# Shaping a nanobody against a Brevundimonas DUF6894 protein

A phenylalanine on one of the target's strands was the landmark of this binding site, with side chains from several parts of the starting nanobody gathered around its ring. The target was a DUF6894 domain-containing protein from Brevundimonas, and the sequence used may be just one domain of it.

Target sequence: MTCGTAYHPLYRFALFGHHSAFCAEIAAATDDDAYREALRFMGELLKEGDTGRDDGFSYRVTVTAIDGRRICDITSCGANHASRD

Starting nanobody sequence: EVQLVESGGGTVQPGGSLRLSCEVSGTTLKNLVYGWDRQAPGKQRELVATIDSVGITNYADSVKGRFAISRDKDKNTVYLEMNNLKPEDTAVYYCDVRLNLLGILFDPESWGQGTQVTVSS

Computed backbone of the complex, before any changes:
Amino acid sequence: MTCGTAYHPLYRFALFGHHSAFCAEIAAATDDDAYREALRFMGELLKEGDTGRDDGFSYRVTVTAIDGRRICDITSCGANHASRD
Amino acid sequence: EVQLVESGGGTVQPGGSLRLSCEVSGTTLKNLVYGWDRQAPGKQRELVATIDSVGITNYADSVKGRFAISRDKDKNTVYLEMNNLKPEDTAVYYCDVRLNLLGILFDPESWGQGTQVTVSS
């Protein structure tokens, strides 16, 4: 019998926004795959988050490998002054 | 940071009822899944009930038909109505909140202190 299961390394994803912090450990095949997944999470935060706040928005996504290597740190921020009143 | 304040626990006789409350503050994210866990002395923590951002609920088999989870979006509060309580429901009950993005549940960095429920004659 041949074991065909490939173990993907785990990465710790941390999501930050409006004084909130959430985390999960997520498997990805490579560091680059983990980085691309972080970009997808940032996209969802921007899509589903409250980006129309008067004081603006700021989101951050970080990814660390289980061995402690920092993979990426992605930040977004903005404010909408032009459509106010 | 996310803060969770549980209340409503107490001591009740078998067959009695309790309503737990959890006030959630420190977040404006909208993709949250709220839940209640419990841990009895010497046992593993178990999920009791969840309610997602669109109102879909799930329950552990041991509490189906007796417990009801609900939320008040205006007060950012989650409730657990517990009916027909049994001695095996005795535990510390914890409120939790998780973020659901792309089908992945993200845990907050901290949990509440819990509220004690004791069912005894």
């Amino acid at each position: 019998m041949t074991c065909g299961t490939a173990y993907h390394p785990l990465y710790r994803f941390a999501l930050f926004g409006h004084h909130s912090a959430f985390c999960a450990e997520i498997a990805a095949a490579t560091d680059d795959d983990a980085y691309r997944e972080a970009l997808r999470f940032m996209g969802e935060l921007l899509k589903e988050g409250d980006t129309g706040r008067d004081d603006g928005f700021s989101y951050r996504v970080t990814v660390t490998a289980i061995d402690g290597r920092r993979i990426c740190d992605i930040t977004s921020c903005g404010a909408n002054h032009a459509s106010r009143d | 940071e996310v803060q969770l304040v549980e209340s409503g626990g107490g001591t009740v006789q078998p067959g009695g009822s309790l309503r737990l409350s959890c006030e959630v503050s420190g977040t404006t994210l909208k993709n949250l899944v709220y839940g209640w866990d419990r841990q009895a002395p010497g046992k593993q923590r178990e999920l009791v009930a969840t309610i997602d951002s669109v109102g879909i609920t799930n329950y552990a088999d041991s509490v189906k038909g007796r417990f009801a989870i609900s939320r008040d979006k205006d007060k950012n509060t989650v409730y657990l109505e517990m009916n027909n309580l049994k001695p095996e429901d005795t535990a510390v009950y914890y409120c939790d909140v998780r973020l659901n993005l792309l089908g992945i549940l993200f845990d907050p960095e901290s949990w509440g202190q819990g509220t004690q429920v004791t069912v005894s004659s």

All structures and binding outcomes described here were computed, and none was measured. Residues are numbered sequentially along each chain, without an antibody numbering scheme.

That landmark, target Phe22, met the binder's framework residue Val2, Leu29 and Leu32 of CDR1, and Leu99, Phe106 and Pro108 of CDR3. Binder Leu101 and Leu102 lay against a target helix running through Arg40, Phe41, Glu44 and Leu45. Each variant was built on the best design so far and compared with it.

## CDR3 between the strands and the helix

The predicted effect of combining N31R in CDR1 with L101W and F106Y in CDR3 was strongly negative. Binder Asn31 had only grazed target Glu48, but Leu101 had packed against Phe41 and Leu45. Binder Phe106 had spanned a hydrophobic patch formed by target Leu15, Phe22, Cys23, Ala24, Ile26 and Phe41. The variant could not be docked with confidence. Extra bulk or a hydroxyl may have disturbed the packing, but no single mutation could be blamed.

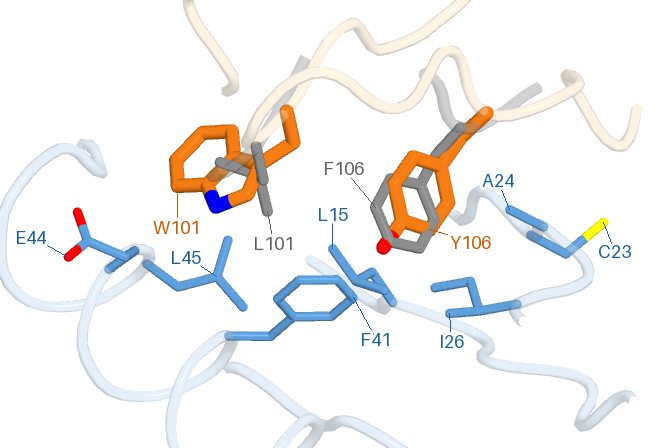
F106Y and L101W are shown near target Leu15, Ile26, Phe41 and Leu45, with old side chains in gray, new ones in orange and target residues in blue. These views use one predicted model apiece and draw its polar contacts as dashes; some don't hold up in repeat predictions, and the text doesn't count them.

Predicted binding after I104V, in CDR3, was about the same. Valine touched target Ile26 and Phe41 just as isoleucine had, and binder Val97 picked up a contact with Phe22. Both side chains are branched and hydrophobic, and isoleucine's extra carbon appeared dispensable. The mutation was not kept at this point.

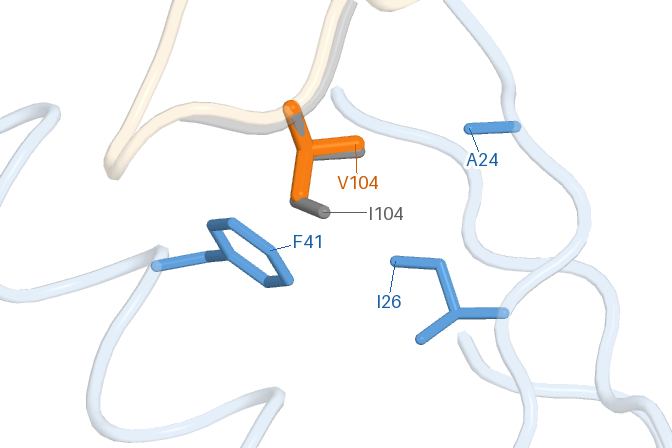
I104V is shown beside target Ala24, Ile26 and Phe41.

When T28V and N31W in CDR1 were applied with F106E, modelled binding fell sharply. Binder Thr28 had only brushed target His18, Ser20 and Arg53, and Asn31 was similarly peripheral. No reliable pose emerged. The likeliest cause was the charged glutamate replacing Phe106, since burying a carboxylate among nonpolar groups is costly, though the CDR1 mutations could have contributed.

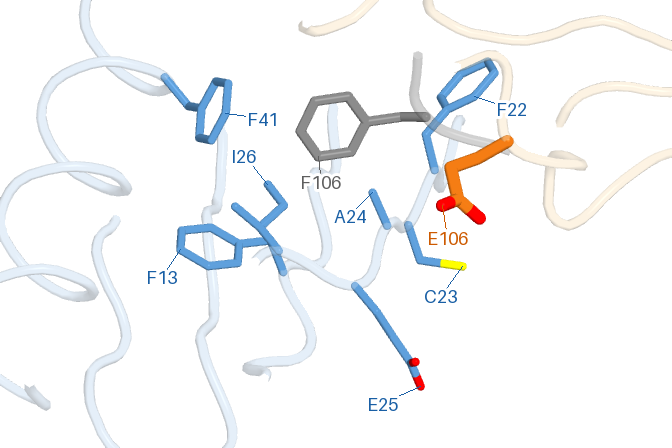
F106E is shown near target Phe22, Ala24, Ile26 and Phe41, with the variant laid onto the earlier design's pose.

With F106L alone, predicted binding deteriorated relative to the best design so far. Leucine still touched the target's strand residues Leu15, Phe22, Cys23 and Ala24, but it no longer reached Ile26 or Phe41. Binder Leu32 and Pro108 also lost Phe22, and Glu1 lost its backbone hydrogen bond with target His19. Hydrophobicity alone seemed insufficient here: the broad phenyl ring probably served to bridge strands and helix.

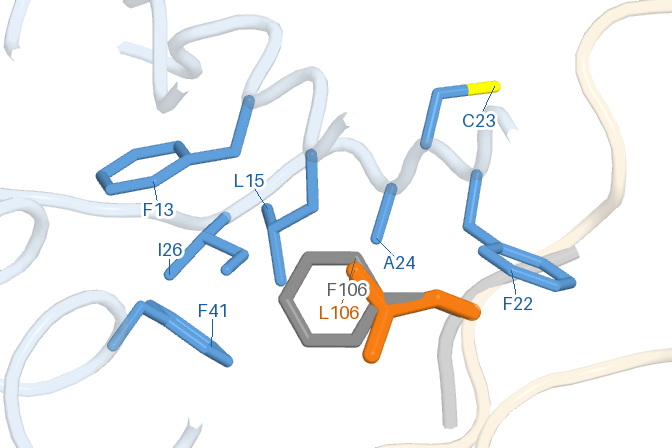
F106L is shown among target Leu15, Phe22, Cys23, Ala24, Ile26 and Phe41.

Swapping in G26I in CDR1 with L101E and L102Y in CDR3 gave a much weaker predicted binder. The backbone of binder Gly26 had hydrogen-bonded to target Ser20, while Leu102 had rested on Arg40, Phe41 and Glu44. The new pose was too uncertain to read. Glutamate at 101 would bring a charge to a hydrophobic spot near target Glu44, and isoleucine would restrict a formerly flexible backbone, but these remained untested explanations.

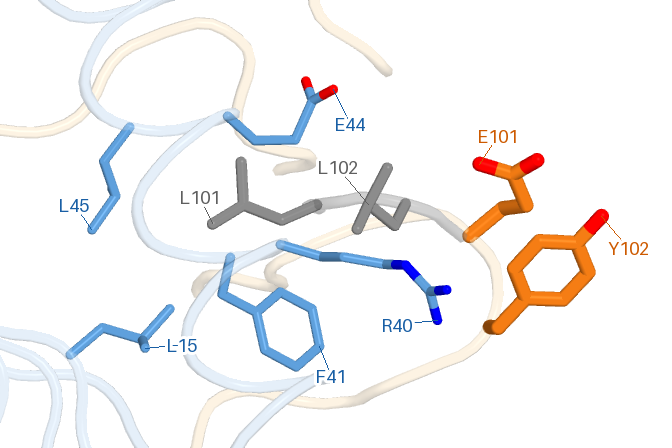
L102Y and L101E are shown near target Arg40, Phe41, Glu44 and Leu45, with the variant laid onto the earlier design's pose.

The computed effect of L99Y, in CDR3, was neutral. Leucine had touched only target Phe22, whereas tyrosine also reached Leu15 and Leu45. Meanwhile binder Leu32 lost its contact with Phe22, which may have offset the gain. A longer reach did not automatically make a better interface, and Leu99 stayed.

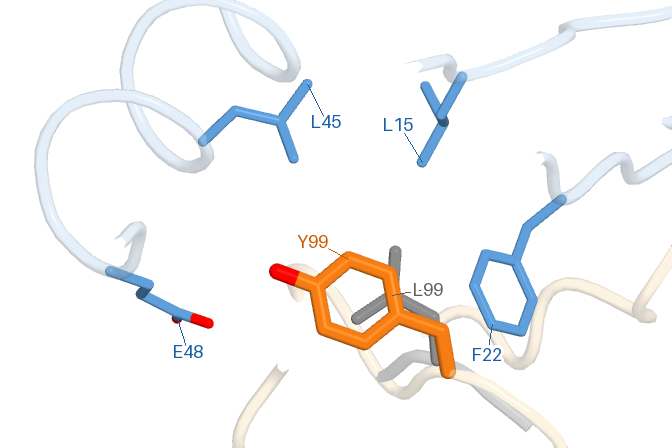
L99Y is shown with target Leu15, Phe22, Leu45 and Glu48.

Binding after L101I, L102I and F106L together was predicted to be far weaker. The binder's two helix-facing leucines and its bridging ring were all replaced, and no trustworthy pose remained. F106L had already been costly alone. The larger loss here suggested that isoleucine, which branches closer to the backbone, fitted poorly at one or both helix positions.

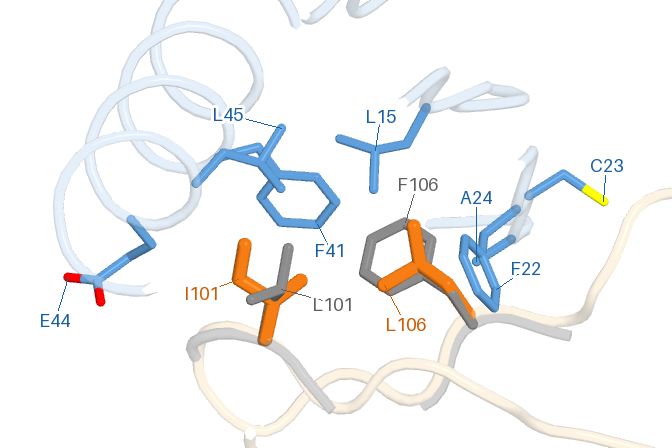
F106L and L101I are shown near target Leu15, Phe22, Phe41 and Leu45.

## The strand edge and the helix face

When P108A was applied to CDR3, modelled binding went up. Alanine kept proline's contact with target Phe22, and neighbouring binder Glu109 gained packing against Cys23. This stretch ran along the target's strand, with the backbone of binder Asp107 hydrogen-bonded to that of Cys23. Removing proline's ring may have let it settle more comfortably. This variant became the best design so far.

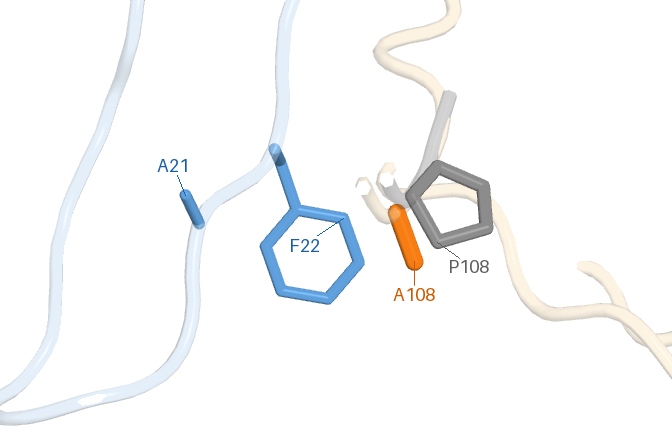
P108A is shown beside target Ala21 and Phe22.

Relative to that design, predicted binding declined with L101F. Binder Leu101 had been touching target Phe41, Glu44 and Leu45, and phenylalanine kept these while adding Leu15. However, binder Phe106 lost Ile26. The larger side chain may have nudged its neighbour out of place, so leucine was retained.

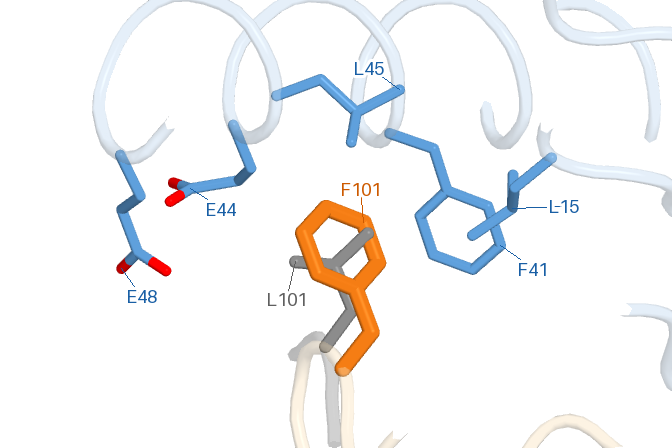
L101F is shown with target Leu15, Phe41, Glu44, Leu45 and Glu48.

Swapping in D107N left the nanobody with much the same predicted binding. The hydrogen bond to target Cys23 ran from backbone to backbone, and asparagine preserved it. The negative charge at this binder position appeared to matter little, and the mutation was set aside.

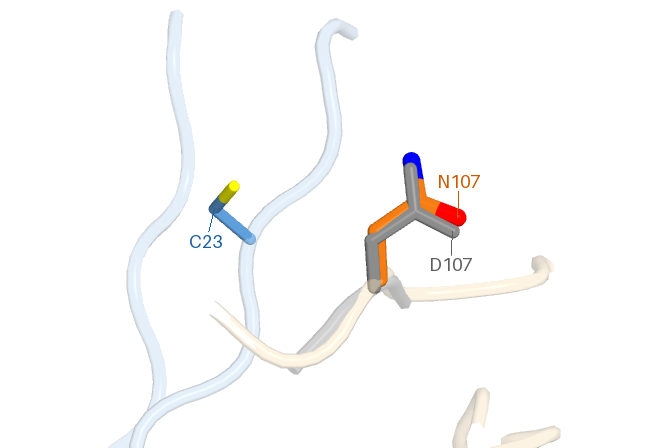
D107N is shown beside target Cys23.

The modelled effect of R98V, L99I and D107L, all in CDR3, was negative. Binder position 98 still only skimmed target Phe22, position 99 still packed against it, and position 107 kept its backbone bond to Cys23. Those local contacts did not explain the decline. One clue was that binder Phe106 again lost Ile26, although it was unclear which mutation caused that.

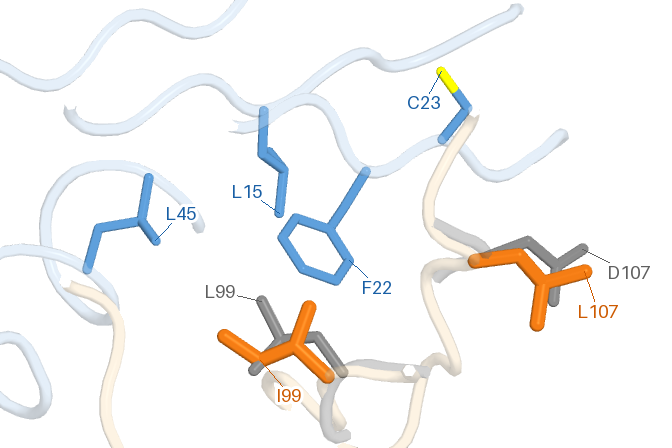
D107L and L99I are shown with target Leu15, Phe22, Cys23 and Leu45.

## CDR1 and CDR3 around the target's Phe22

Predicted binding after L29Y, in CDR1, was stronger. Leucine had packed only against target Phe22. Tyrosine held that contact and extended to Leu45 on the helix and Tyr59 on a strand. Its ring probably covered surface that leucine could not reach, and unlike the enlargements at 99 and 101, it cost no contact elsewhere. Tyr29 joined Ala108 in the best design so far.

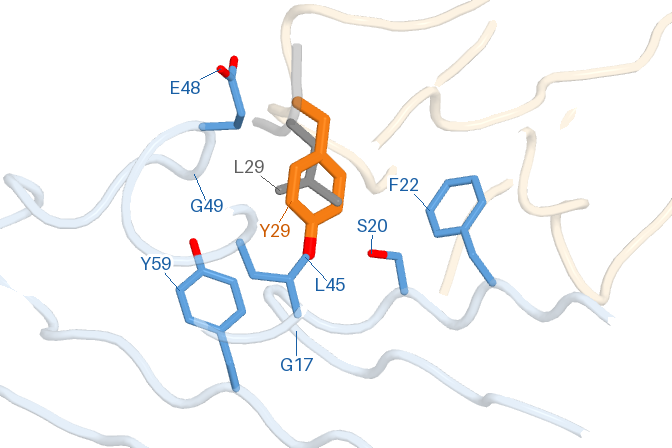
L29Y is shown with target Phe22, Leu45, Glu48 and Tyr59.

When T27Q in CDR1 was applied with L102W and F106L, computed binding dropped steeply. Binder Thr27 had by now been making only glancing contact with target Ser20 and Phe22, whereas Leu102 and Phe106 both packed against Phe41. The variant had no dependable pose. Bulky tryptophan against the helix may have compounded the loss of the ring at 106.

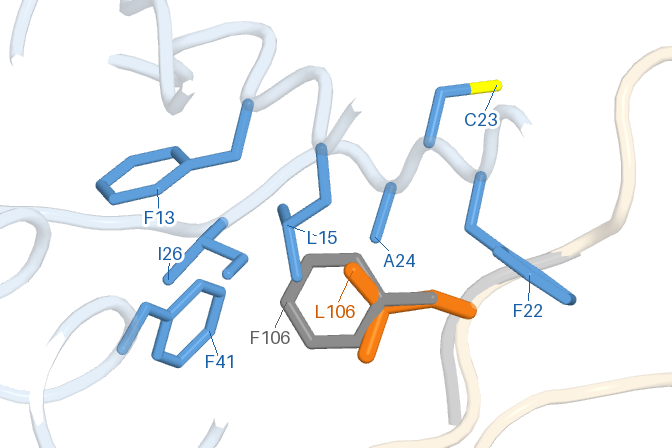
F106L is shown near target Leu15, Phe22, Ile26 and Phe41.

Against the best design so far, predicted binding deteriorated greatly with L32M, F106Y and D107G. Methionine at binder position 32 lost the contact with target Phe22, and glycine at 107 lost the backbone bond to Cys23. Tyr106 left Leu15, Cys23 and Phe41, lying instead along Phe22, Ala24, Glu25 and Ile26 and hydrogen-bonding to the backbone of Ala27.

Binder Glu109 also lost a salt bridge it had formed with target Arg12. New contacts from binder Tyr29 to Ser20 and from Lys30 to Glu48 did not compensate. The hydroxyl may have drawn the ring out of its patch, or glycine may have loosened the loop.

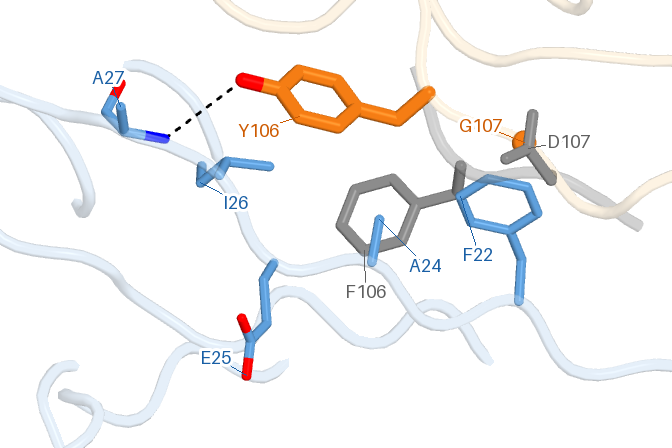
F106Y and D107G are shown with target Phe22, Ala24, Glu25, Ile26 and Ala27, with the old binder laid onto the new pose.

Swapping in T28V, L102T and F106L produced a weaker predicted binder, and the pose shifted. Position 28 still barely met target Asp50. Thr102 gave up leucine's packing on the helix for a backbone hydrogen bond to target Glu37, and Leu106 held no steady contact. Binder Leu101 lost Leu45, and Ile104 lost Phe41.

In the shifted pose, binder Glu1 traded target His19 for Ser20, while Tyr29 found Leu15 and the backbone of Gly17. Shrinking both CDR3 side chains probably loosened the loop's hydrophobic grip.

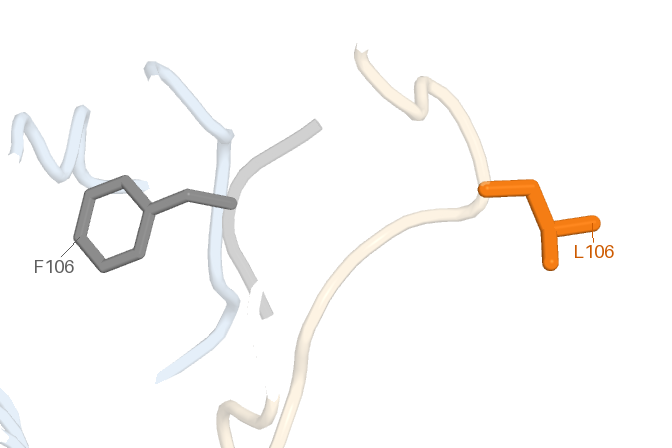
F106L is shown with the old binder laid onto the new pose and no target residue close enough to be drawn.

The predicted effect of R98S, in CDR3, was neutral. Arginine and serine alike only grazed target Phe22. Removing a long, charged side chain made little difference, as would be expected at the margin of an interface, and Arg98 was left in place.

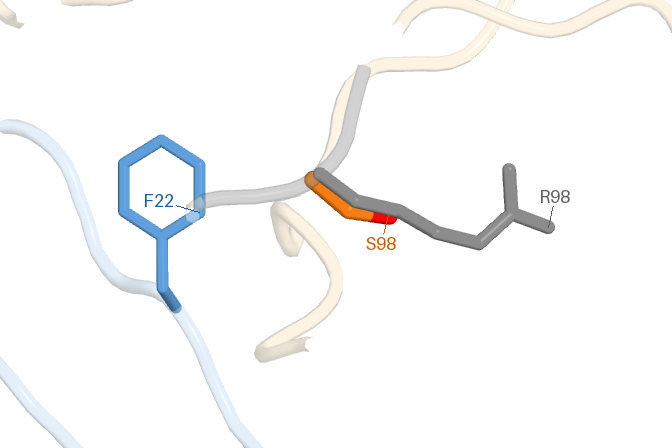
R98S is shown near target Phe22.

## The helix end and the hydrophobic patch

Modelled binding after N31S, N100D and I104V was stronger. Binder Asn31 had no steady contact by this stage, but serine hydrogen-bonded to target Glu48 through both its backbone and its side chain. The backbone of binder Lys30 also bonded to Glu48, and Tyr29 packed against it. Position 100 made no steady contact before or after, and Val104 kept Ile26 and Phe41.

A small hydroxyl and nearby backbone amides are good partners for a carboxylate, and I104V had earlier been neutral alone. Ser31 was therefore a plausible source of the gain, but it was never isolated, and Asp100 might have acted indirectly. All three mutations were carried forward.

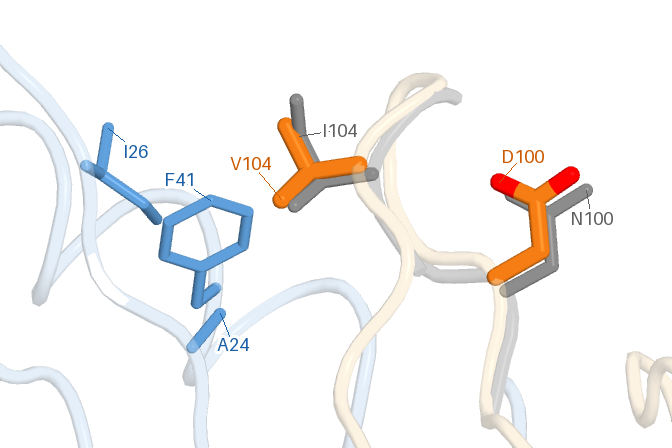
I104V and N100D are shown with target Ala24, Ile26 and Phe41.

When T28G, F106M and D107Y were applied, predicted binding went down. Binder position 28 remained marginal. Tyr107 kept the backbone bond to target Cys23 and added packing against it. Met106 covered much of the old patch and reached Phe13, but lost Ile26. Elsewhere, binder Tyr29 gained contacts with target Gly17 and His18, while Glu109 lost its packing on Ala21. Flexible methionine may have been an imperfect substitute for a flat ring, though its effect could not be separated from the others.

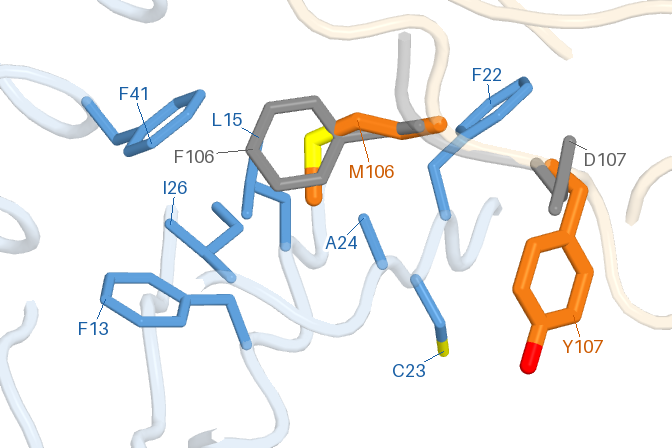
F106M and D107Y are shown with target Phe13, Phe22, Cys23, Ile26 and Phe41.

## What this target wants from a binder

The best design overall carried L29Y, N31S, N100D, I104V and P108A. It was predicted to bind far better than the starting nanobody, although its modelled interface was only moderately confident.

Final nanobody sequence: EVQLVESGGGTVQPGGSLRLSCEVSGTTYKSLVYGWDRQAPGKQRELVATIDSVGITNYADSVKGRFAISRDKDKNTVYLEMNNLKPEDTAVYYCDVRLDLLGVLFDAESWGQGTQVTVSS

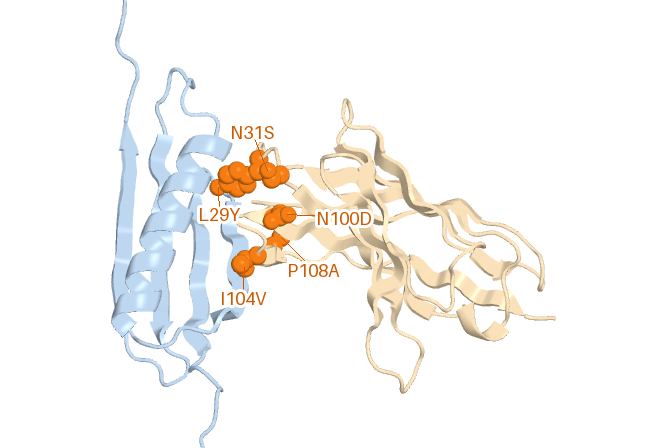
The whole final complex is shown with the target in pale blue, the binder in pale orange and the side chains that differ from the start as orange spheres.

The predictions favored phenylalanine at binder position 106, spanning the target's strands and helix from Phe22 to Ile26 and Phe41. Every variant that replaced it fared worse, though only leucine was tested alone. They also favored leucines at 101 and 102 against the helix, with the evidence for 102 coming only from combined mutations. Either valine or isoleucine suited position 104.

Along the target's strand, the models preferred alanine to proline at binder position 108, flanked by backbone bonds from 107 to Cys23 and from Glu109 to Ala21, with Glu109 also pairing with Arg12. In CDR1 they favored tyrosine at 29, linking target Phe22, Leu45 and Tyr59, and probably serine at 31 to engage Glu48. Positions 98, 99 and 107 each tolerated a single substitution.

The predictions argued against shrinking the ring at 106, enlarging Leu101 and, less certainly, putting charged or polar groups into the hydrophobic patch. Added contacts tended to pay off in the models only when the existing packing around target Phe22, Ile26 and Phe41 stayed intact.